# Swapping interface residues in an antibody Fv against a Streptomyces protein

The target was a nuclear transport factor 2 family protein from Streptomyces, or possibly one domain of it. Its site centred on a helical stretch near the N-terminus, where leucines and alanines lay among charged residues.

Target sequence: MDLLTAAGADHVRLLYDYLDAGDPDGCGSLLHEAVVAQLPGRPPARGRTEALRAHALPAFPRVRHAVDRLTARDRTVTVTGRRIPADGAAPEQRFVDVFTVGDDGLLRTWARSFTAVP

Starting Fv: VH: QVQLVESGGGLVKPGGSLRLSCAASGFTLIGSAISWVRQAPGKGLEWVGRILLTPTGSTTDYAAPVKGRFTFSRDDSKNTLYLQMSSLKTEDTALYYCTTTDLKLGFRFFHFAYWGQGTLVTVSS VL: DIQMTQSPSSLSASVGDRVTITCRASQSISKYLNWYQQKPGKAPKFLIYAASTLYGGVPSRFRGSGSGTDFTLTISSLQPEDFATYYCQQVKSFPITFGQGTKVEIK

Binder residues carry a VH or VL label, while unlabelled residues belong to the target. Numbering runs sequentially along each chain and follows no antibody scheme. All structures and outcomes came from computational prediction, and none from an assay.

In the starting model, CDR-H2 met Asp10, Leu14 and Asp17, CDR-H3 reached across the helix towards Ser29 and Asp104, and the VL loops gathered around the N-terminus. Each step was built on and compared with the incumbent, the best design up to that point.

## Step 1: VL p.Ser93Arg

VL Ser93, in CDR-L3, rested against Asp2. With arginine there, the design ranked about level with the incumbent and was not kept. The new side chain only grazed Met1, Asp2 and Leu3, so placing a positive charge near an aspartate did not in itself produce a salt bridge.

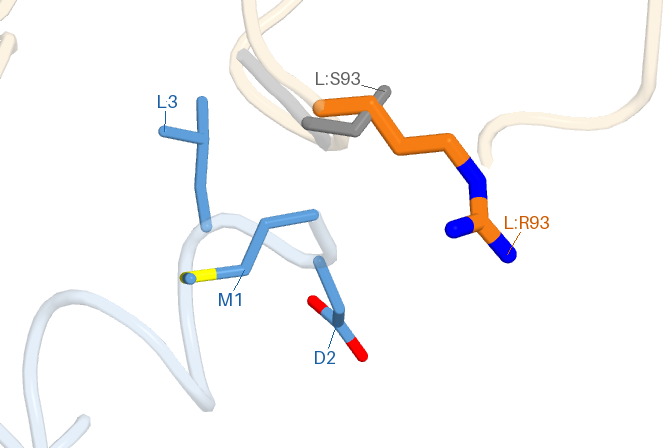
VL p.Ser93Arg beside Met1, Asp2 and Leu3, with the old side chain gray, the new one orange and target residues blue. Each close-up shows one of several predicted models, with close polar atoms joined by dashes; the text counts only contacts that most of the models share.

## Step 2: VH p.Leu52His, VH p.Phe110Tyr and VL p.Ser93Ile

VH Leu52 lay against Asp10 and Leu14, VH Phe110 against Leu3, and VL Ser93 against Asp2. Together, the swaps were predicted to weaken binding and were discarded. The complex could not be modelled reliably. Added polarity beside the target's leucines may have been costly, but no swap could be singled out.

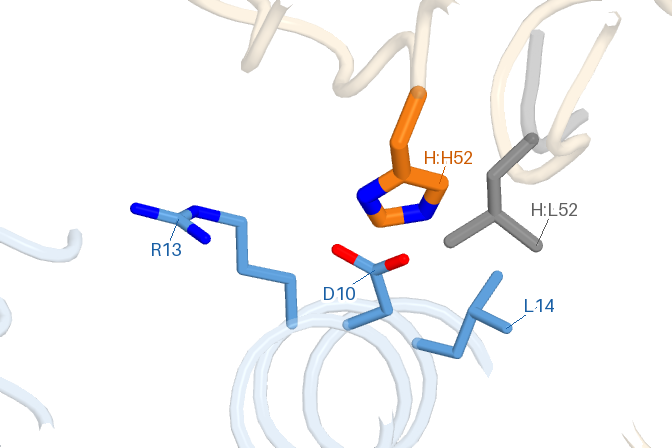
VH p.Leu52His with Asp10, Arg13 and Leu14.

## Step 3: VH p.Arg50Leu and VH p.Gly106Lys

VH Arg50 formed a salt bridge with Asp10, while VH Gly106 skimmed Asp104 and Leu106. The variant ranked lower, leaving the incumbent in place, and its pose was uncertain. Leucine cannot pair with a carboxylate, which made the lost bridge a plausible cause, although the lysine could have contributed.

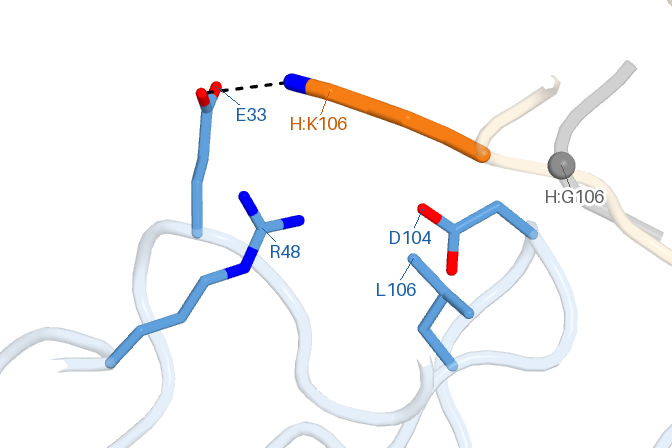
VH p.Gly106Lys with Glu33, Arg48, Asp104 and Leu106.

## Step 4: VH p.Leu52Asn, VH p.Thr56His and VL p.Lys92Val

VH Leu52 covered Asp10 and Leu14, VH Thr56 hydrogen-bonded to Asp17, and VL Lys92 made a backbone-to-backbone hydrogen bond with Leu3. Predicted binding weakened, and the set was dropped. No dependable pose emerged. Valine retains the backbone groups needed for the Leu3 bond, so lost nonpolar surface or the missing threonine hydroxyl offered simpler, though unproven, explanations.

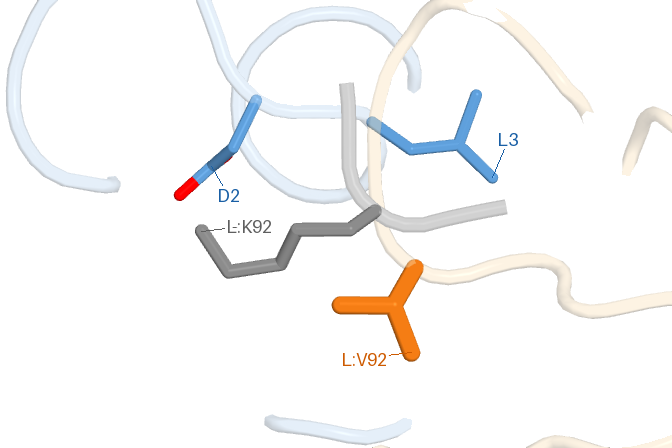
VL p.Lys92Val with Asp2 and Leu3.

## Step 5: VH p.Leu52Ile

This swap replaced the CDR-H2 leucine facing Asp10 and Leu14 with its isomer. The design ranked lower and was set aside, with no trustworthy placement on the target. Because the swap stood alone, it suggested that hydrophobicity was not enough here. Isoleucine branches closer to the backbone and may have fitted less well.

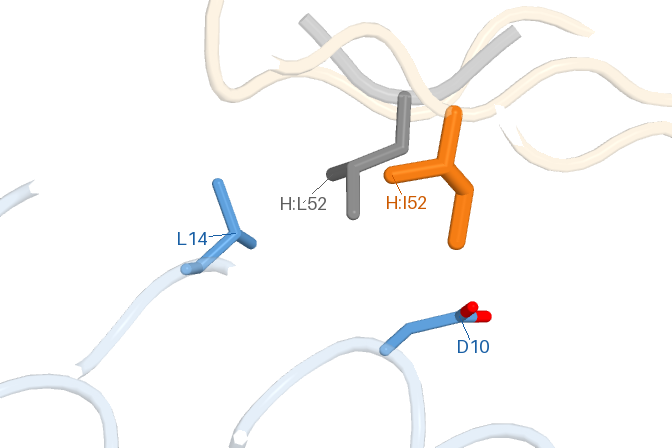
VH p.Leu52Ile with Asp10 and Leu14.

## Step 6: VH p.Phe110Leu and VL p.Ser93Pro

VH Phe110 pressed against Leu3, and VL Ser93 against neighbouring Asp2. The pair was predicted to weaken binding, so the incumbent stayed. The new contacts were unresolved. Leucine might have covered Leu3 less fully, or proline might have strained CDR-L3 between its backbone hydrogen bonds to the target.

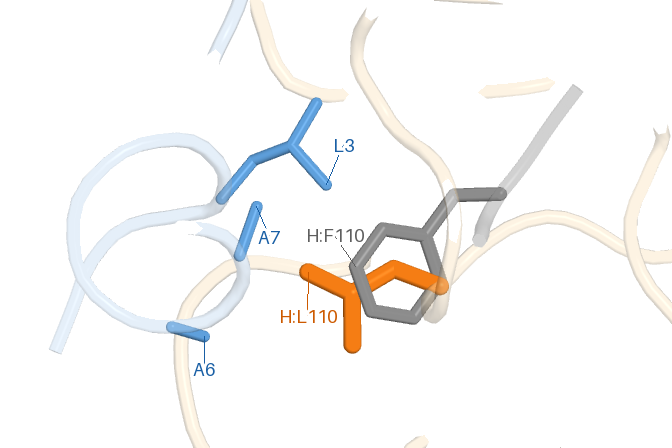
VH p.Phe110Leu with Leu3, Ala6 and Ala7.

## Step 7: VH p.Gly106Ser, VH p.Phe110Ile and VL p.Tyr32Arg

VH Gly106 lightly touched Asp104 and Leu106, and VH Phe110 met Leu3. VL Tyr32, in CDR-L1, leaned on Leu4 and hydrogen-bonded to Arg75. This combination ranked lower and was rejected. With the pose in doubt, likely causes included losing aromatic rings beside the leucines and bringing a positive charge towards Arg75.

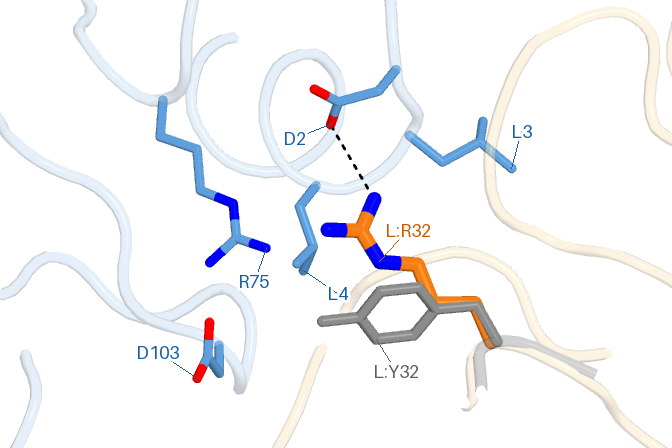
VL p.Tyr32Arg with Leu3, Leu4, Arg75 and Asp103.

## Step 8: VH p.Arg108Gln and VL p.Phe94Ile

VH Arg108 hydrogen-bonded to Ser29. VL Phe94 lay against Leu3 and Ala6, its backbone bonded to that of Met1. The swaps lowered the ranking and were not retained. The model gave no firm arrangement, but glutamine's shorter reach or isoleucine's smaller surface could have loosened the fit.

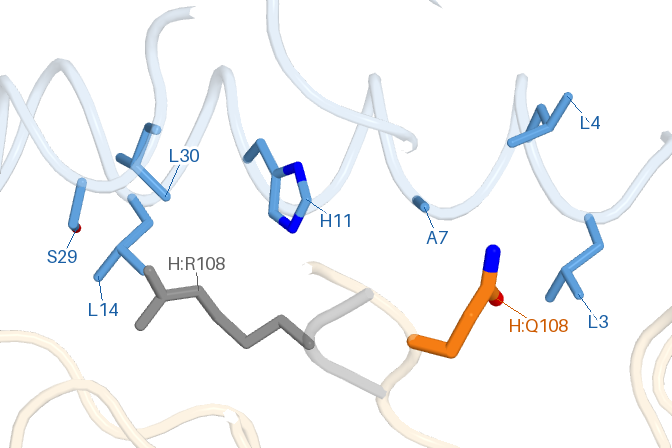
VH p.Arg108Gln with His11, Leu14, Ser29 and Leu30.

## Step 9: VH p.Arg108Met and VH p.Phe109Tyr

Next to VH Arg108 and its bond to Ser29, VH Phe109 sat against Ala7, Asp10 and His11. Binding was predicted to weaken, and the incumbent remained. The pose was unreliable. Methionine could not donate arginine's hydrogen bond, and the tyrosine hydroxyl may have been hard to accommodate against the helix.

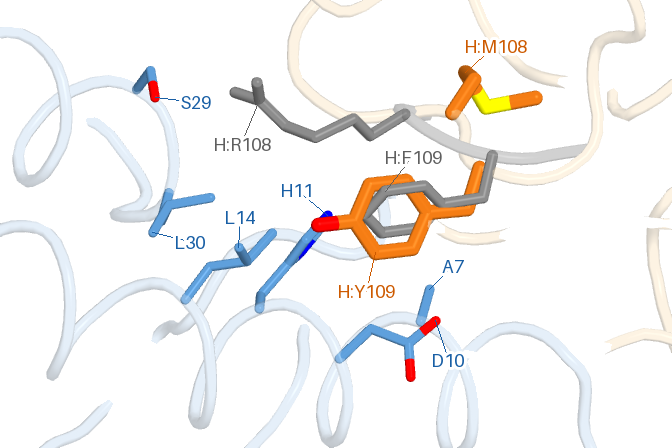
VH p.Arg108Met and VH p.Phe109Tyr with Ala7, Asp10, His11 and Ser29.

## Step 10: VH p.Gly31Ser and VH p.Gly57Asp

VH Gly31, in CDR-H1, brushed Leu14 and Tyr18, whereas VH Gly57 had no consistent target contact. The ranking was essentially unchanged, and neither swap was kept. Peripheral positions might be expected to tolerate change, but the uncertain pose left that reading tentative.

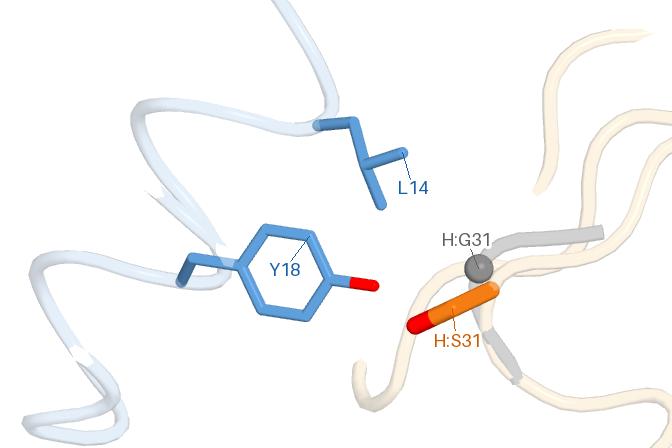
VH p.Gly31Ser with Leu14 and Tyr18, the variant overlaid on the earlier design's pose.

## Step 11: VL p.Val91Leu

VL Val91 made only glancing contact with Leu3. Lengthening it left predicted binding about the same, so valine stayed. Leucine's contact was just as slight, suggesting that the extra carbon found little new surface.

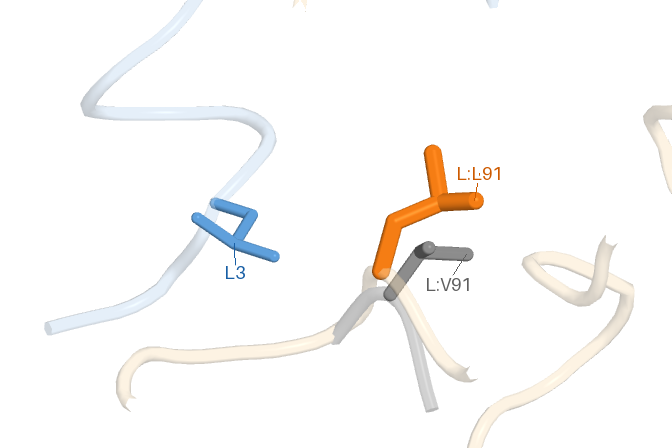
VL p.Val91Leu with Leu3.

## Step 12: VH p.Pro55Tyr

VH Pro55, in CDR-H2, rested on Asp17. The swap was predicted to strengthen binding, and this design became the incumbent. VH Tyr55 kept that contact and added a backbone hydrogen bond to Asp17, while VH Thr54 lost its own bond to it. Unlike proline, tyrosine has a backbone NH to offer a carboxylate, which may have helped in this version of the loop.

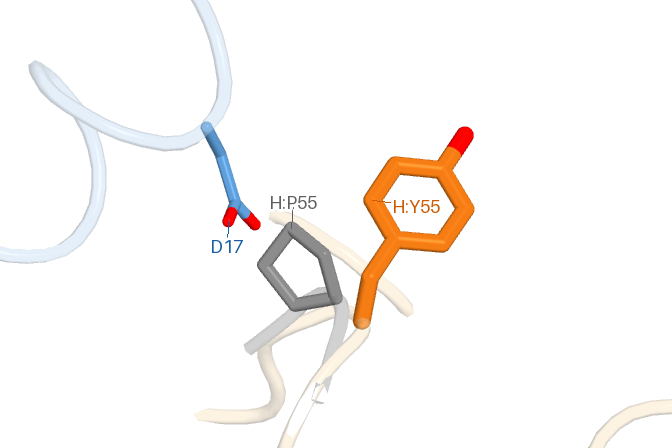
VH p.Pro55Tyr with Asp17, the old binder overlaid on the new pose.

## Step 13: VH p.Leu52Tyr, VH p.Thr56Ser and VH p.Gly106Arg

In the new incumbent, VH Leu52 touched Asp10, Arg13 and Leu14, VH Thr56 had no stable contact, and VH Gly106 grazed Leu106. The variant ranked higher, and all three swaps were carried forward.

VH Tyr52 lay against Asp10 and Leu14, VH Ser56 bonded to Asp17 through both backbone and side chain, and VH Arg106 just reached Asp104. VH Thr54 gained contact with Leu14 and traded close packing against Asp17 for a hydrogen bond, and VL Tyr32 regained its bond to Arg75. Richer hydrogen bonding around Asp17 was a plausible source of the gain, but credit belonged to the set.

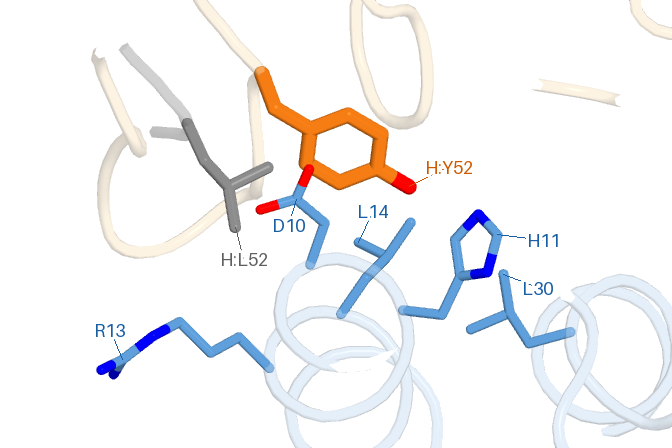
VH p.Leu52Tyr with Asp10, His11, Arg13 and Leu14.

## Step 14: VL p.Tyr32Arg and VL p.Phe94Val

VL Tyr32 hydrogen-bonded to Arg75, while VL Phe94 met Leu3 and Ala6 and bonded to the Met1 backbone. The design ranked far lower and was abandoned. No credible pose was obtained. As in steps 7 and 8, charge repulsion near Arg75 or poorer coverage of Leu3 could have been responsible.

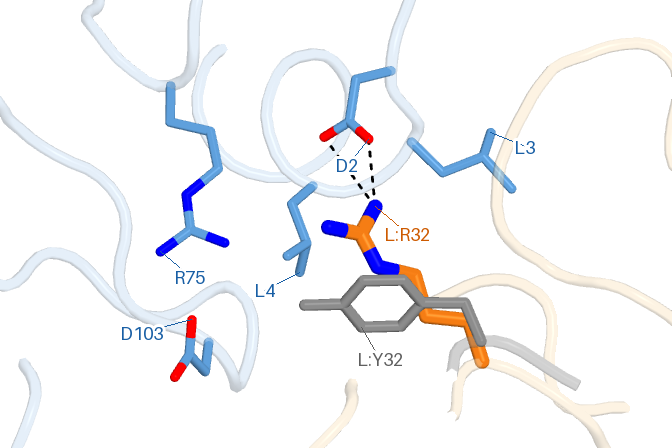
VL p.Tyr32Arg with Asp2, Leu4, Arg75 and Asp103.

## Step 15: VH p.Tyr55Pro and VH p.Phe107Pro

VH Tyr55 touched Asp17 and bonded to it through the backbone, and VH Phe107 lay against Asp104. The two prolines were predicted to strengthen binding, giving a new incumbent.

The restored VH Pro55 touched Asp17 without that bond, and VH Pro107 contacted Leu4 as well as Asp104. VH Arg108 gained contact with His11 and a backbone-to-backbone bond with Asp104, while VH Phe109 left Ala7. Proline may have held CDR-H3 in a better shape, and VH Ser56 may have made the bond from VH Tyr55 dispensable. Neither swap was tested alone.

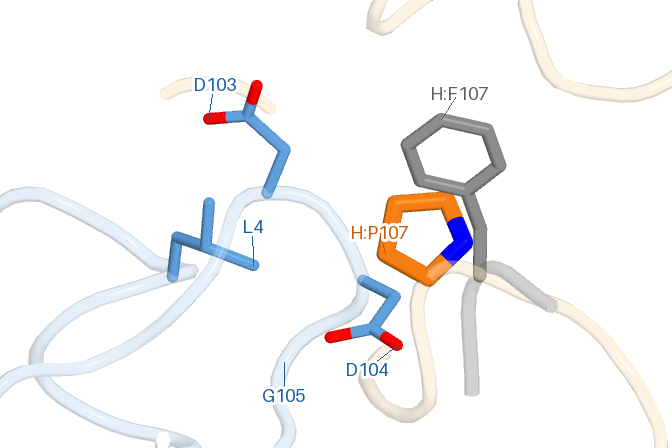
VH p.Phe107Pro with Leu4, Asp103, Asp104 and Gly105.

## Step 16: VH p.Gly31Lys, VH p.Tyr52Phe and VH p.Phe110Met

VH Gly31 skimmed Leu14, VH Tyr52 covered Asp10 and Leu14, and VH Phe110 met Leu3. Predicted binding weakened sharply, and the incumbent was retained.

VH Phe52 and VH Met110 kept their predecessors' partners, VH Lys31 settled against Leu14 and Tyr18, and VL Phe94 gained contact with Met1. However, VH Thr54 left Arg13, and VH Ser56 lost its backbone bond to Asp17. CDR-H2 may have been disturbed, but the contacts did not explain so large a fall.

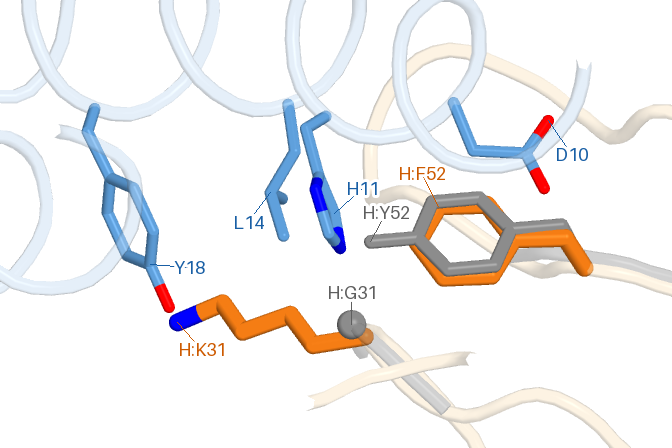
VH p.Tyr52Phe and VH p.Gly31Lys with Asp10, His11, Leu14 and Tyr18.

## The resulting design

The best design came from step 15. It ranked far higher than the start and had a confidently predicted interface. Its net changes were all in VH: p.Leu52Tyr, p.Thr56Ser, p.Gly106Arg and p.Phe107Pro.

Final Fv: VH: QVQLVESGGGLVKPGGSLRLSCAASGFTLIGSAISWVRQAPGKGLEWVGRIYLTPSGSTTDYAAPVKGRFTFSRDDSKNTLYLQMSSLKTEDTALYYCTTTDLKLRPRFFHFAYWGQGTLVTVSS VL: DIQMTQSPSSLSASVGDRVTITCRASQSISKYLNWYQQKPGKAPKFLIYAASTLYGGVPSRFRGSGSGTDFTLTISSLQPEDFATYYCQQVKSFPITFGQGTKVEIK

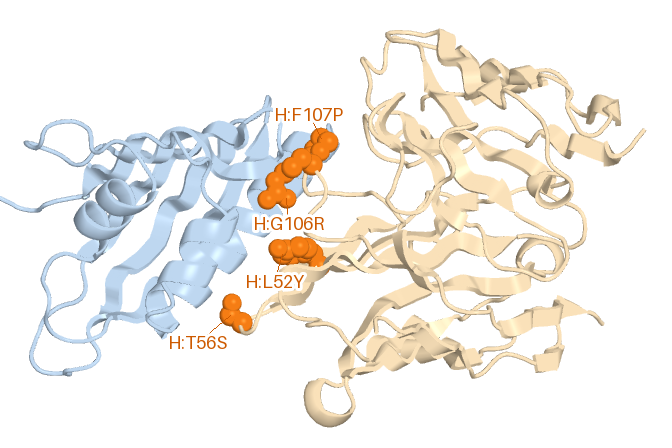
The final complex, with the target pale blue, the binder pale orange and side chains that differ from the start as orange spheres.

## What the predictions favored at this site

At the N-terminus, the predictions favored nonpolar side chains around Leu3: VH Phe109 and Phe110, and VL Val91, Phe94 and Ile96. CDR-L3 added backbone bonds to Met1 and Leu3, and a salt bridge from VL Lys92 to Asp2.

Along the helix, they favored a positive charge, VH Arg50, opposite Asp10, tyrosine at VH 52 against Asp10 and Leu14, and small hydroxyl residues at VH 54 and 56 for Asp17. In CDR-H3, VH Arg106 and Pro107 met Asp104, while the long VH Arg108 reached His11, Leu106 and the Ser29 backbone.

The clearest swap to avoid was isoleucine at VH 52. Every variant replacing VH Arg50, Arg108, Phe109 or Phe110, or VL Tyr32, Lys92 or Phe94, also ranked lower. Those swaps always came with others, so the predictions favored keeping these residues without showing that each was essential.